Nanobody variants against Immunity protein 42

A tyrosine in a loop of Immunity protein 42, from Bacillales, lies among side chains from two of the starting nanobody's binding loops, CDR1 and CDR2. The nanobody's third loop, CDR3, meets an isoleucine and another tyrosine just along the target chain. All structures and effects on binding described here come from computation, not experiment.

Target sequence: MILYFLEPEVSGGHGEYTIYGTEEIATEGISEKVKYLHYEFEGWLGDDLLESTPAFIISSKLGTELENSDFIDYKLEECLITKSDEFIEMYPDKEIPTFRRFIPLGTIEVEEENFKNWSGYHFCLSPKGELVVTQEALDFLNRFSIDNCFITPLTQE

Starting nanobody: QVQLVETGGGLVQPGGSLRLSCTASGFSVSKAHTNWVRQAPGKGLEWLSGIIPIDDLTYYADSVKGRFTISRDNAKNTLYLQMNSLQPDDTAVYFCARFDSGYLLGPGNYWGQGTQVTVSS

The predicted pose of the binder on its target:
Amino acid sequence: MILYFLEPEVSGGHGEYTIYGTEEIATEGISEKVKYLHYEFEGWLGDDLLESTPAFIISSKLGTELENSDFIDYKLEECLITKSDEFIEMYPDKEIPTFRRFIPLGTIEVEEENFKNWSGYHFCLSPKGELVVTQEALDFLNRFSIDNCFITPLTQE
Amino acid sequence: QVQLVETGGGLVQPGGSLRLSCTASGFSVSKAHTNWVRQAPGKGLEWLSGIIPIDDLTYYADSVKGRFTISRDNAKNTLYLQMNSLQPDDTAVYFCARFDSGYLLGPGNYWGQGTQVTVSS
């Protein structure tokens, strides 16, 4: 069984209106560390799947197709999208599409190029916030722009 | 001196509605990141909603989206939370807060004393 560790394009960071959890919330899972995401773009190479650890965002185009698919092991949440002053200055006419926060519901453990304790879901997060997907999920994502996403094959440990 | 005072809590039946108020002093709500947070019995803090000074953008936790509405009246320096379709698991102490940090227990945040909301038949 081969799974894939994805490192999407980093187009920005957590903006000042991001809400984080408490230590109690942090013990419930890595996604619960961020209660509300503000993603502030500093650049964008055009990918439909982006990250700012431990959070991920997907374009509304990708999100709509995901909702129309048979995949069920994720949540989509609204997030605030802004452009930094540097982004506006460098790219005054560049429009950013709408993005939604993407939260995988599966669990997995990753060590180097191996995995263990896979929940069996198509979209998984490790305790460190590593995004791991099945071949079927990767094939779906490849229908969109993920040109700047590093993809590392993982074998079962 | 920054102060926040919540009012409007009480007992309400399931399916009912309640409006909470938070009167601020020592700062202008129009220029601050203000939020509602609750703590249910025996549980930790749960962030519910916020409003930011940029374009009065409002945002909500999934658990309350569509049922709760945050708003403010800048002339009265007051933040509101309209709560509809209340259920027993909405029972909690409700706090308003000014966040200068994104962490719920961050050192730069200011909190009111809270108001109790109880949803019970």

Residues are numbered sequentially along each chain, not by an antibody scheme, and belong to the nanobody unless marked as the target's. Each variant is built on and compared with the baseline, the best design so far.

G102 in CDR3 forms a backbone-to-backbone hydrogen bond with target Y20. What does G102L do? It is predicted to diminish binding, and the nanobody cannot be placed reliably. Glycine's small size and flexibility may be what lets the backbones meet.

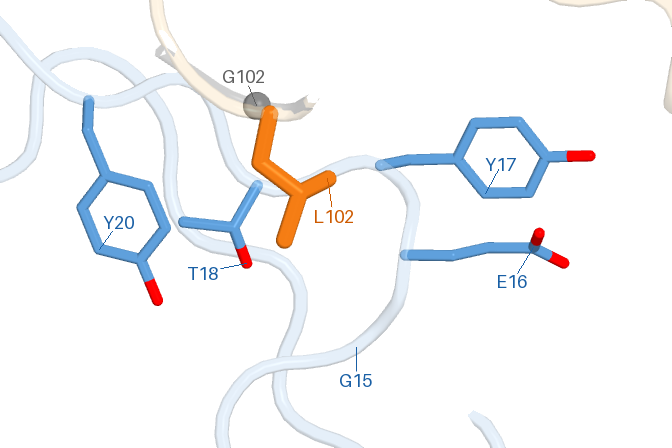
G102L, with the old residue in gray, the new one in orange, and target G15, E16, Y17, T18 and Y20 in blue. Only one of the repeated predictions is pictured each time, with dashes for its possible hydrogen bonds; the description keeps to bonds found in a majority of the models.

F99, also in CDR3, rests against target I19. How does the larger ring of F99W fare? Predicted binding diminishes, and the docking becomes uncertain. Tryptophan may need more room than the isoleucine leaves.

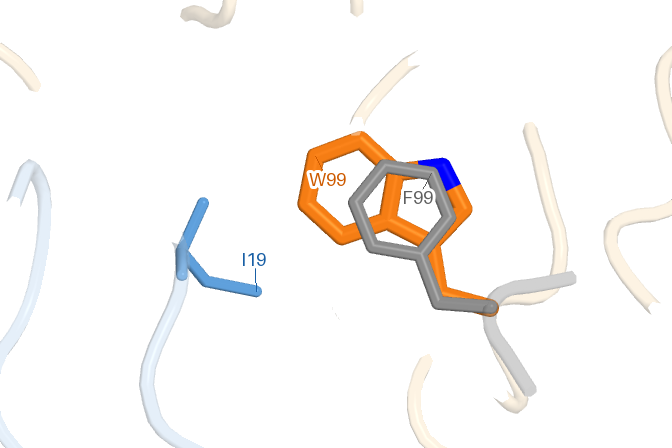
F99W beside target I19.

H33 in CDR1 touches target Y17 and I19, while I52 in CDR2 touches target Y17 and L80. What happens with H33F and I52F together? The pair is predicted to diminish binding and yields no dependable arrangement. Crowding around target Y17 is plausible, but either mutation could be responsible.

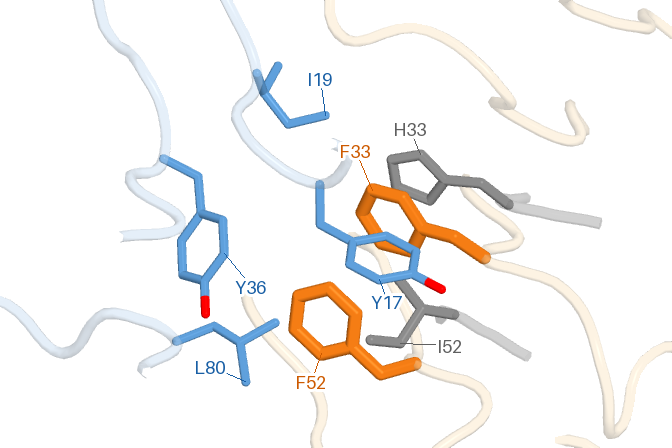
H33F and I52F with target Y17, I19, Y36 and L80.

Y59 in CDR2 lies against target I19 and Y36. What follows from Y59W? Binding is expected to diminish, and the new contacts are uncertain. The wider ring may fit poorly between those two side chains.

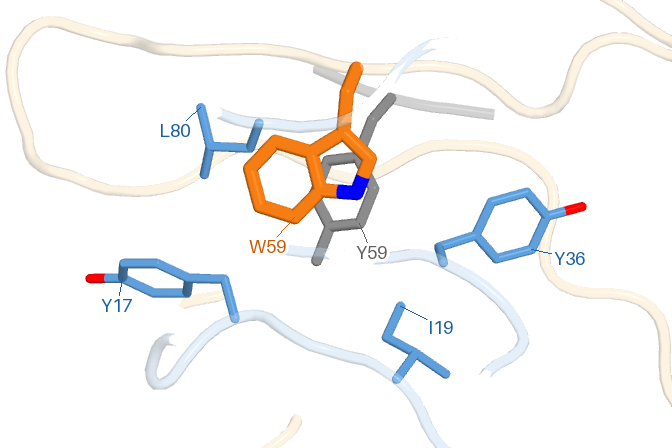
Y59W among target Y17, I19, Y36 and L80.

How about I52L, which only moves a branch on the side chain touching target Y17 and L80? This mutation diminishes modelled binding and leaves the complex poorly defined. Since leucine and isoleucine match in size and are both hydrophobic, shape probably matters here.

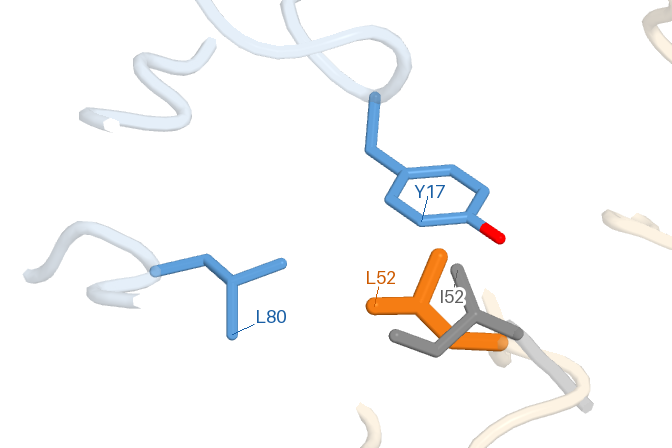
I52L near target Y17 and L80.

L57 in CDR2 just grazes target L80. What is the effect of L57Y? It is predicted to boost binding greatly, and this variant replaces the start as the baseline. Y57 lies against target L80 and hydrogen-bonds to target Y36, while Y59 gains a hydrogen bond to the backbone of target Y17. Tyrosine seems to suit this spot by offering a ring to the leucine and a hydroxyl to a polar partner.

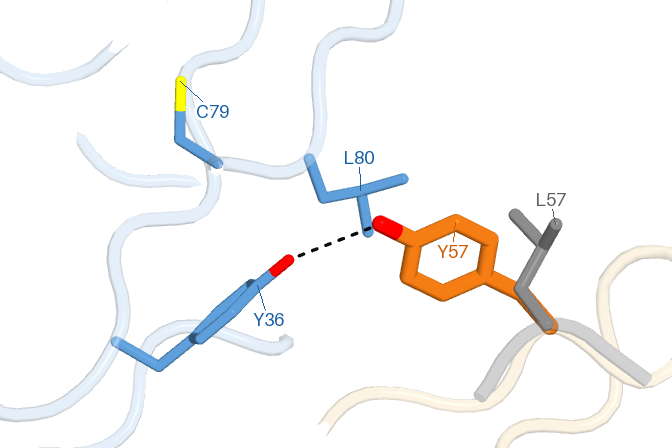
L57Y with target Y36, C79 and L80.

Y59 now combines that backbone bond with its contacts to target I19 and Y36. Where does Y59V lead? To diminished binding, according to the prediction. Valine keeps only the contact with target Y36, and Y57 loses its hydrogen bond to that residue. This suggests that the two CDR2 tyrosines help position each other.

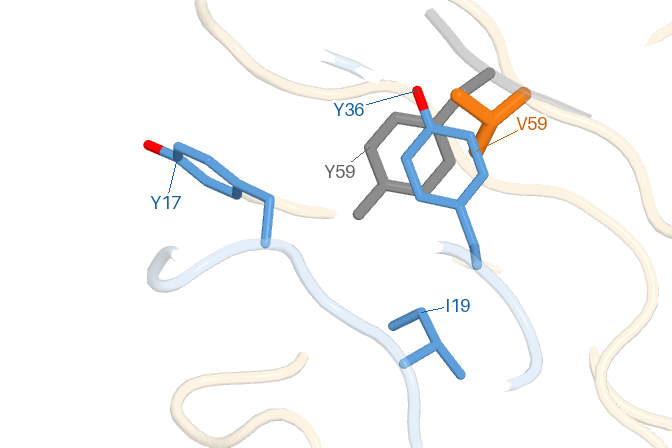
Y59V with target Y17, I19 and Y36.

In this baseline, I52 touches target Y17. What does I52F do alone? It greatly diminishes predicted binding, and no trustworthy placement emerges. Taken with I52L, this implies a space fitted to isoleucine, where a ring may be too bulky.

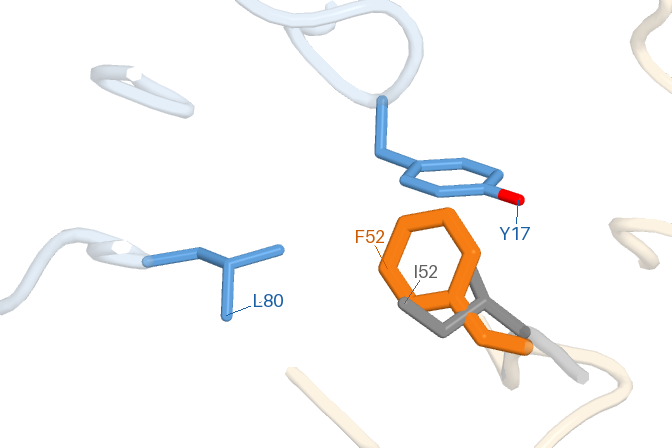
The I52F variant laid onto the baseline's pose, with target Y17 and L80.

What if F99V shortens the side chain that rests on target I19? Computed binding diminishes sharply. V99 makes no lasting target contact, I54 loses target Y17, and Y59 loses target I19, although Y103 gains a contact with target E23. Phenylalanine may help seat the wider interface, with valine too short and tryptophan too large for that role.

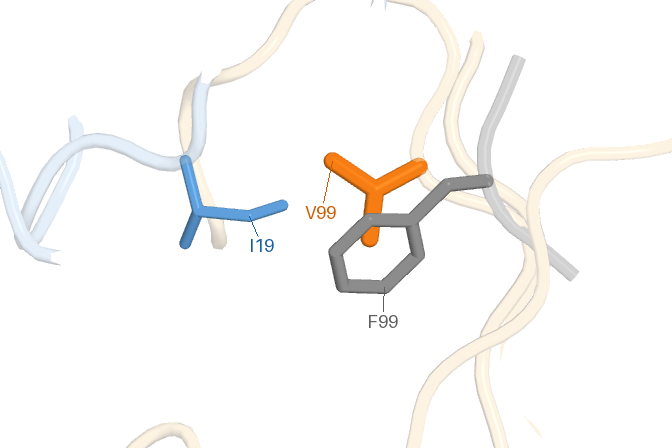
F99V next to target I19.

Y57 hydrogen-bonds to target Y36 and leans on target L80. How does Y57W compare? It is predicted to diminish binding. Tryptophan gives up both interactions and only brushes target Y36 and E78, while L104 picks up a contact with target G21. An aromatic ring alone is apparently insufficient without tyrosine's shape and hydroxyl.

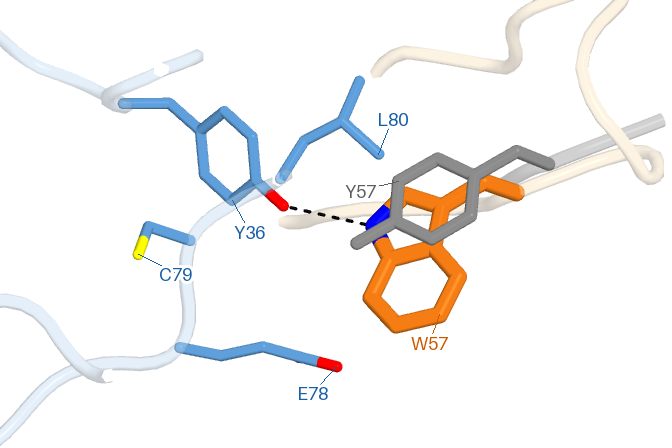
Y57W with target Y36, E78, C79 and L80.

P53 in CDR2 sits against target Y17, and F99 against target I19. What comes of combining P53M and F99V? Predicted binding is greatly diminished, and the nanobody's position is unresolved. F99V alone already carries a large penalty, so the effect of methionine cannot be read from this variant.

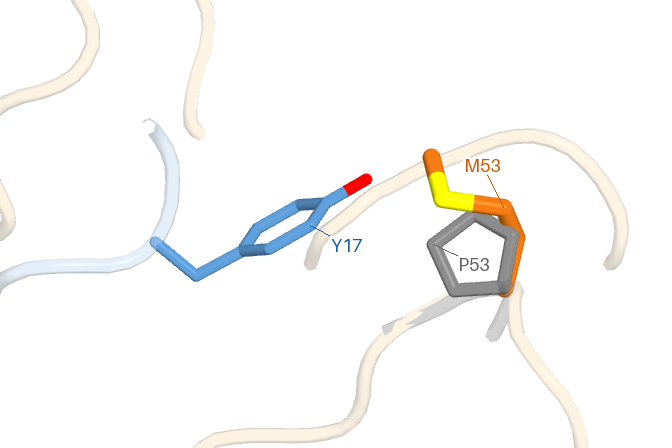
P53M near target Y17, with the variant laid onto the baseline's pose.

G106 in CDR3 has no persistent contact with the target. What does G106S bring? It boosts predicted binding and joins the baseline. Serine has no persistent contact either, so the contacts do not explain the gain. It might restrict the loop's flexibility in a useful way.

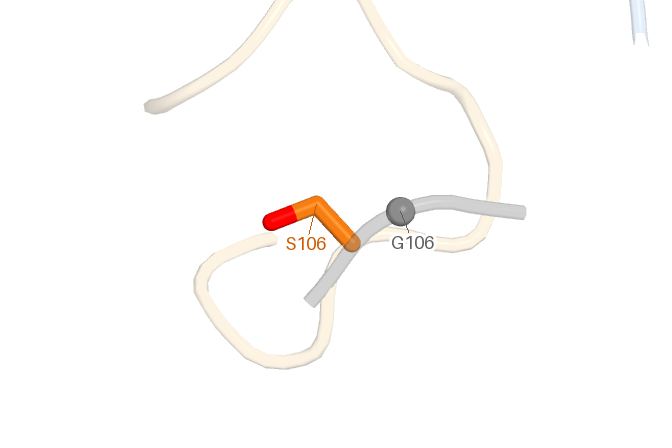
G106S, with no target residue close enough to be drawn.

At this stage H33 touches target Y17, while D55 in CDR2 has no stable partner on the target. How do H33W and D55G fare together? They are predicted to boost binding, and both are carried forward. W33 spreads across target E16, Y17 and I19, whereas G55 remains without a partner. The broader ring is a plausible cause, but glycine could also ease the CDR2 turn, so neither mutation can take the credit alone.

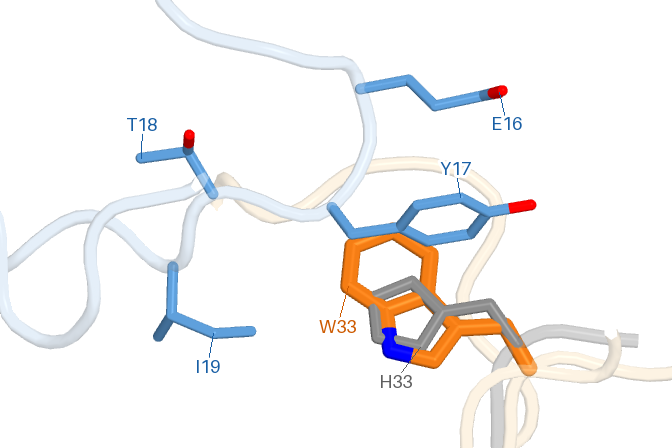
H33W with target E16, Y17, T18 and I19.

W33 covers target E16, Y17 and I19, and Y57 engages target Y36 and L80. What happens under W33H and Y57L, with G55 and S106 in place? Binding is expected to diminish greatly. Histidine reaches only target Y17, and leucine skims target L80 with no hydrogen bond. The loss agrees with the earlier L57Y result, though the share due to position 33 remains unknown.

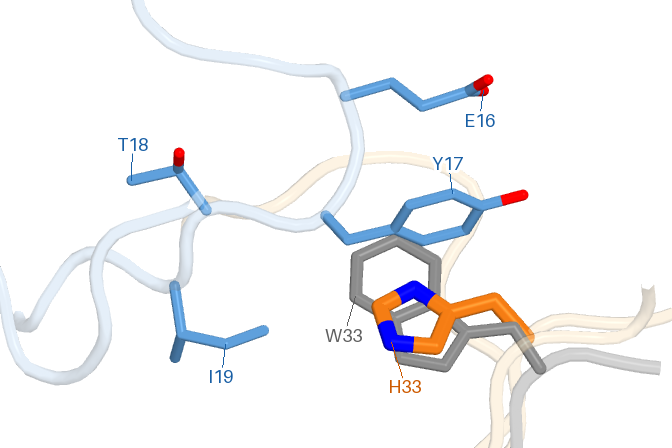
W33H with target E16, Y17, T18 and I19.

What does F99N do by swapping the ring against target I19 for a small amide? It greatly diminishes modelled binding, leaving no reliable picture of the complex. A polar side chain is probably a poor partner for isoleucine, which offers no side-chain hydrogen bond in return.

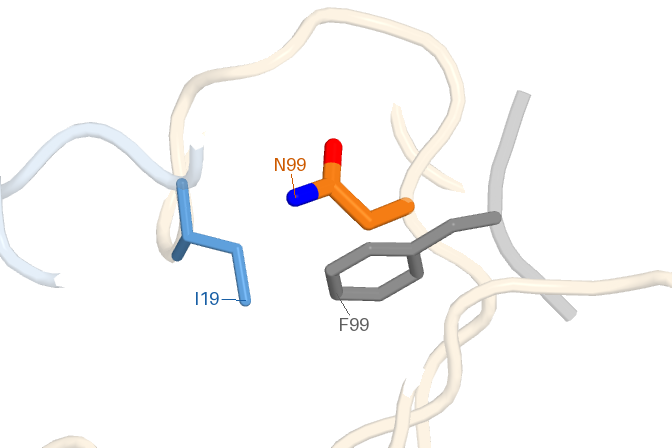
F99N beside target I19.

N35 in CDR1 makes only glancing contact with target I19. What results from N35W? Predicted binding diminishes steeply, and the docking is in doubt. There may be no space for tryptophan where W33, W47 and F99 already gather around that isoleucine.

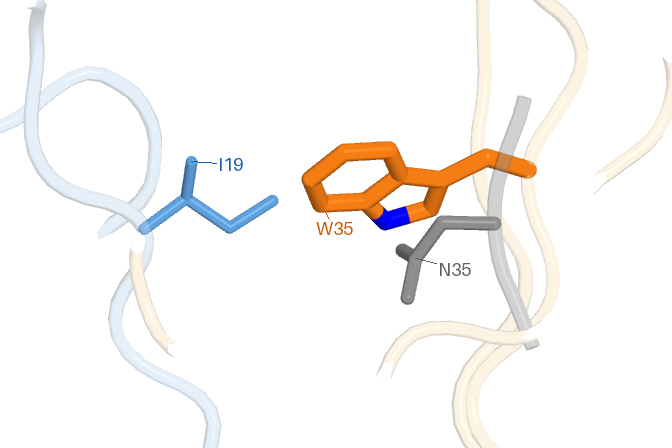
N35W near target I19.

The best design overall carries H33W, D55G, L57Y and G106S. It is predicted to bind far better than the start, and its interface is modelled with confidence.

Final nanobody: QVQLVETGGGLVQPGGSLRLSCTASGFSVSKAWTNWVRQAPGKGLEWLSGIIPIGDYTYYADSVKGRFTISRDNAKNTLYLQMNSLQPDDTAVYFCARFDSGYLLSPGNYWGQGTQVTVSS

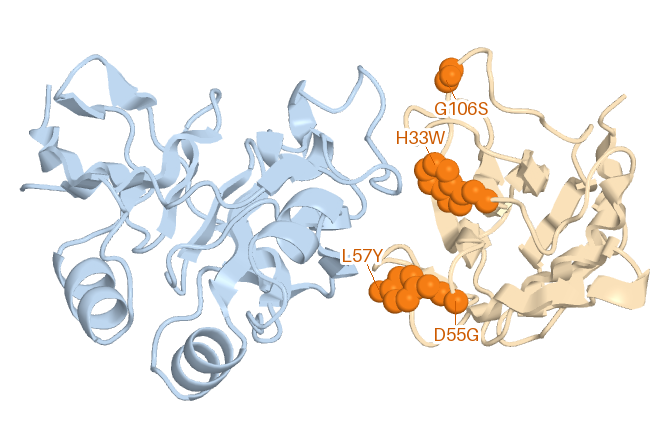
The whole final complex, with the target in pale blue, the nanobody in pale orange, and side chains that differ from the start as orange spheres.

The predictions favor a binder that fits closely around target Y17 and I19. I52, P53 and I54 supply compact hydrophobic surfaces for the tyrosine, F99 and framework W47 supply rings for the isoleucine, and W33 spans both. The clearest single gain comes from tyrosine at 57, which hydrogen-bonds to target Y36 and covers target L80. Tyrosine is also preferred at 59, where it reaches the backbone of target Y17. In CDR3, G102 and Y103 hold target Y20, and serine is favored over glycine at 106. Framework K65 forms a salt bridge with target E78, and D62 lies near the like-charged target E77, but no variant tests either pairing.

The predictions disfavor added bulk at 35, 52 and 102, tryptophan in place of Y57, Y59 or F99, and smaller side chains at those same three positions. Even leucine for isoleucine at 52 carries a cost. What they reward at this site appears to be matched shape and well-placed tyrosine hydroxyls more than size or hydrophobicity alone.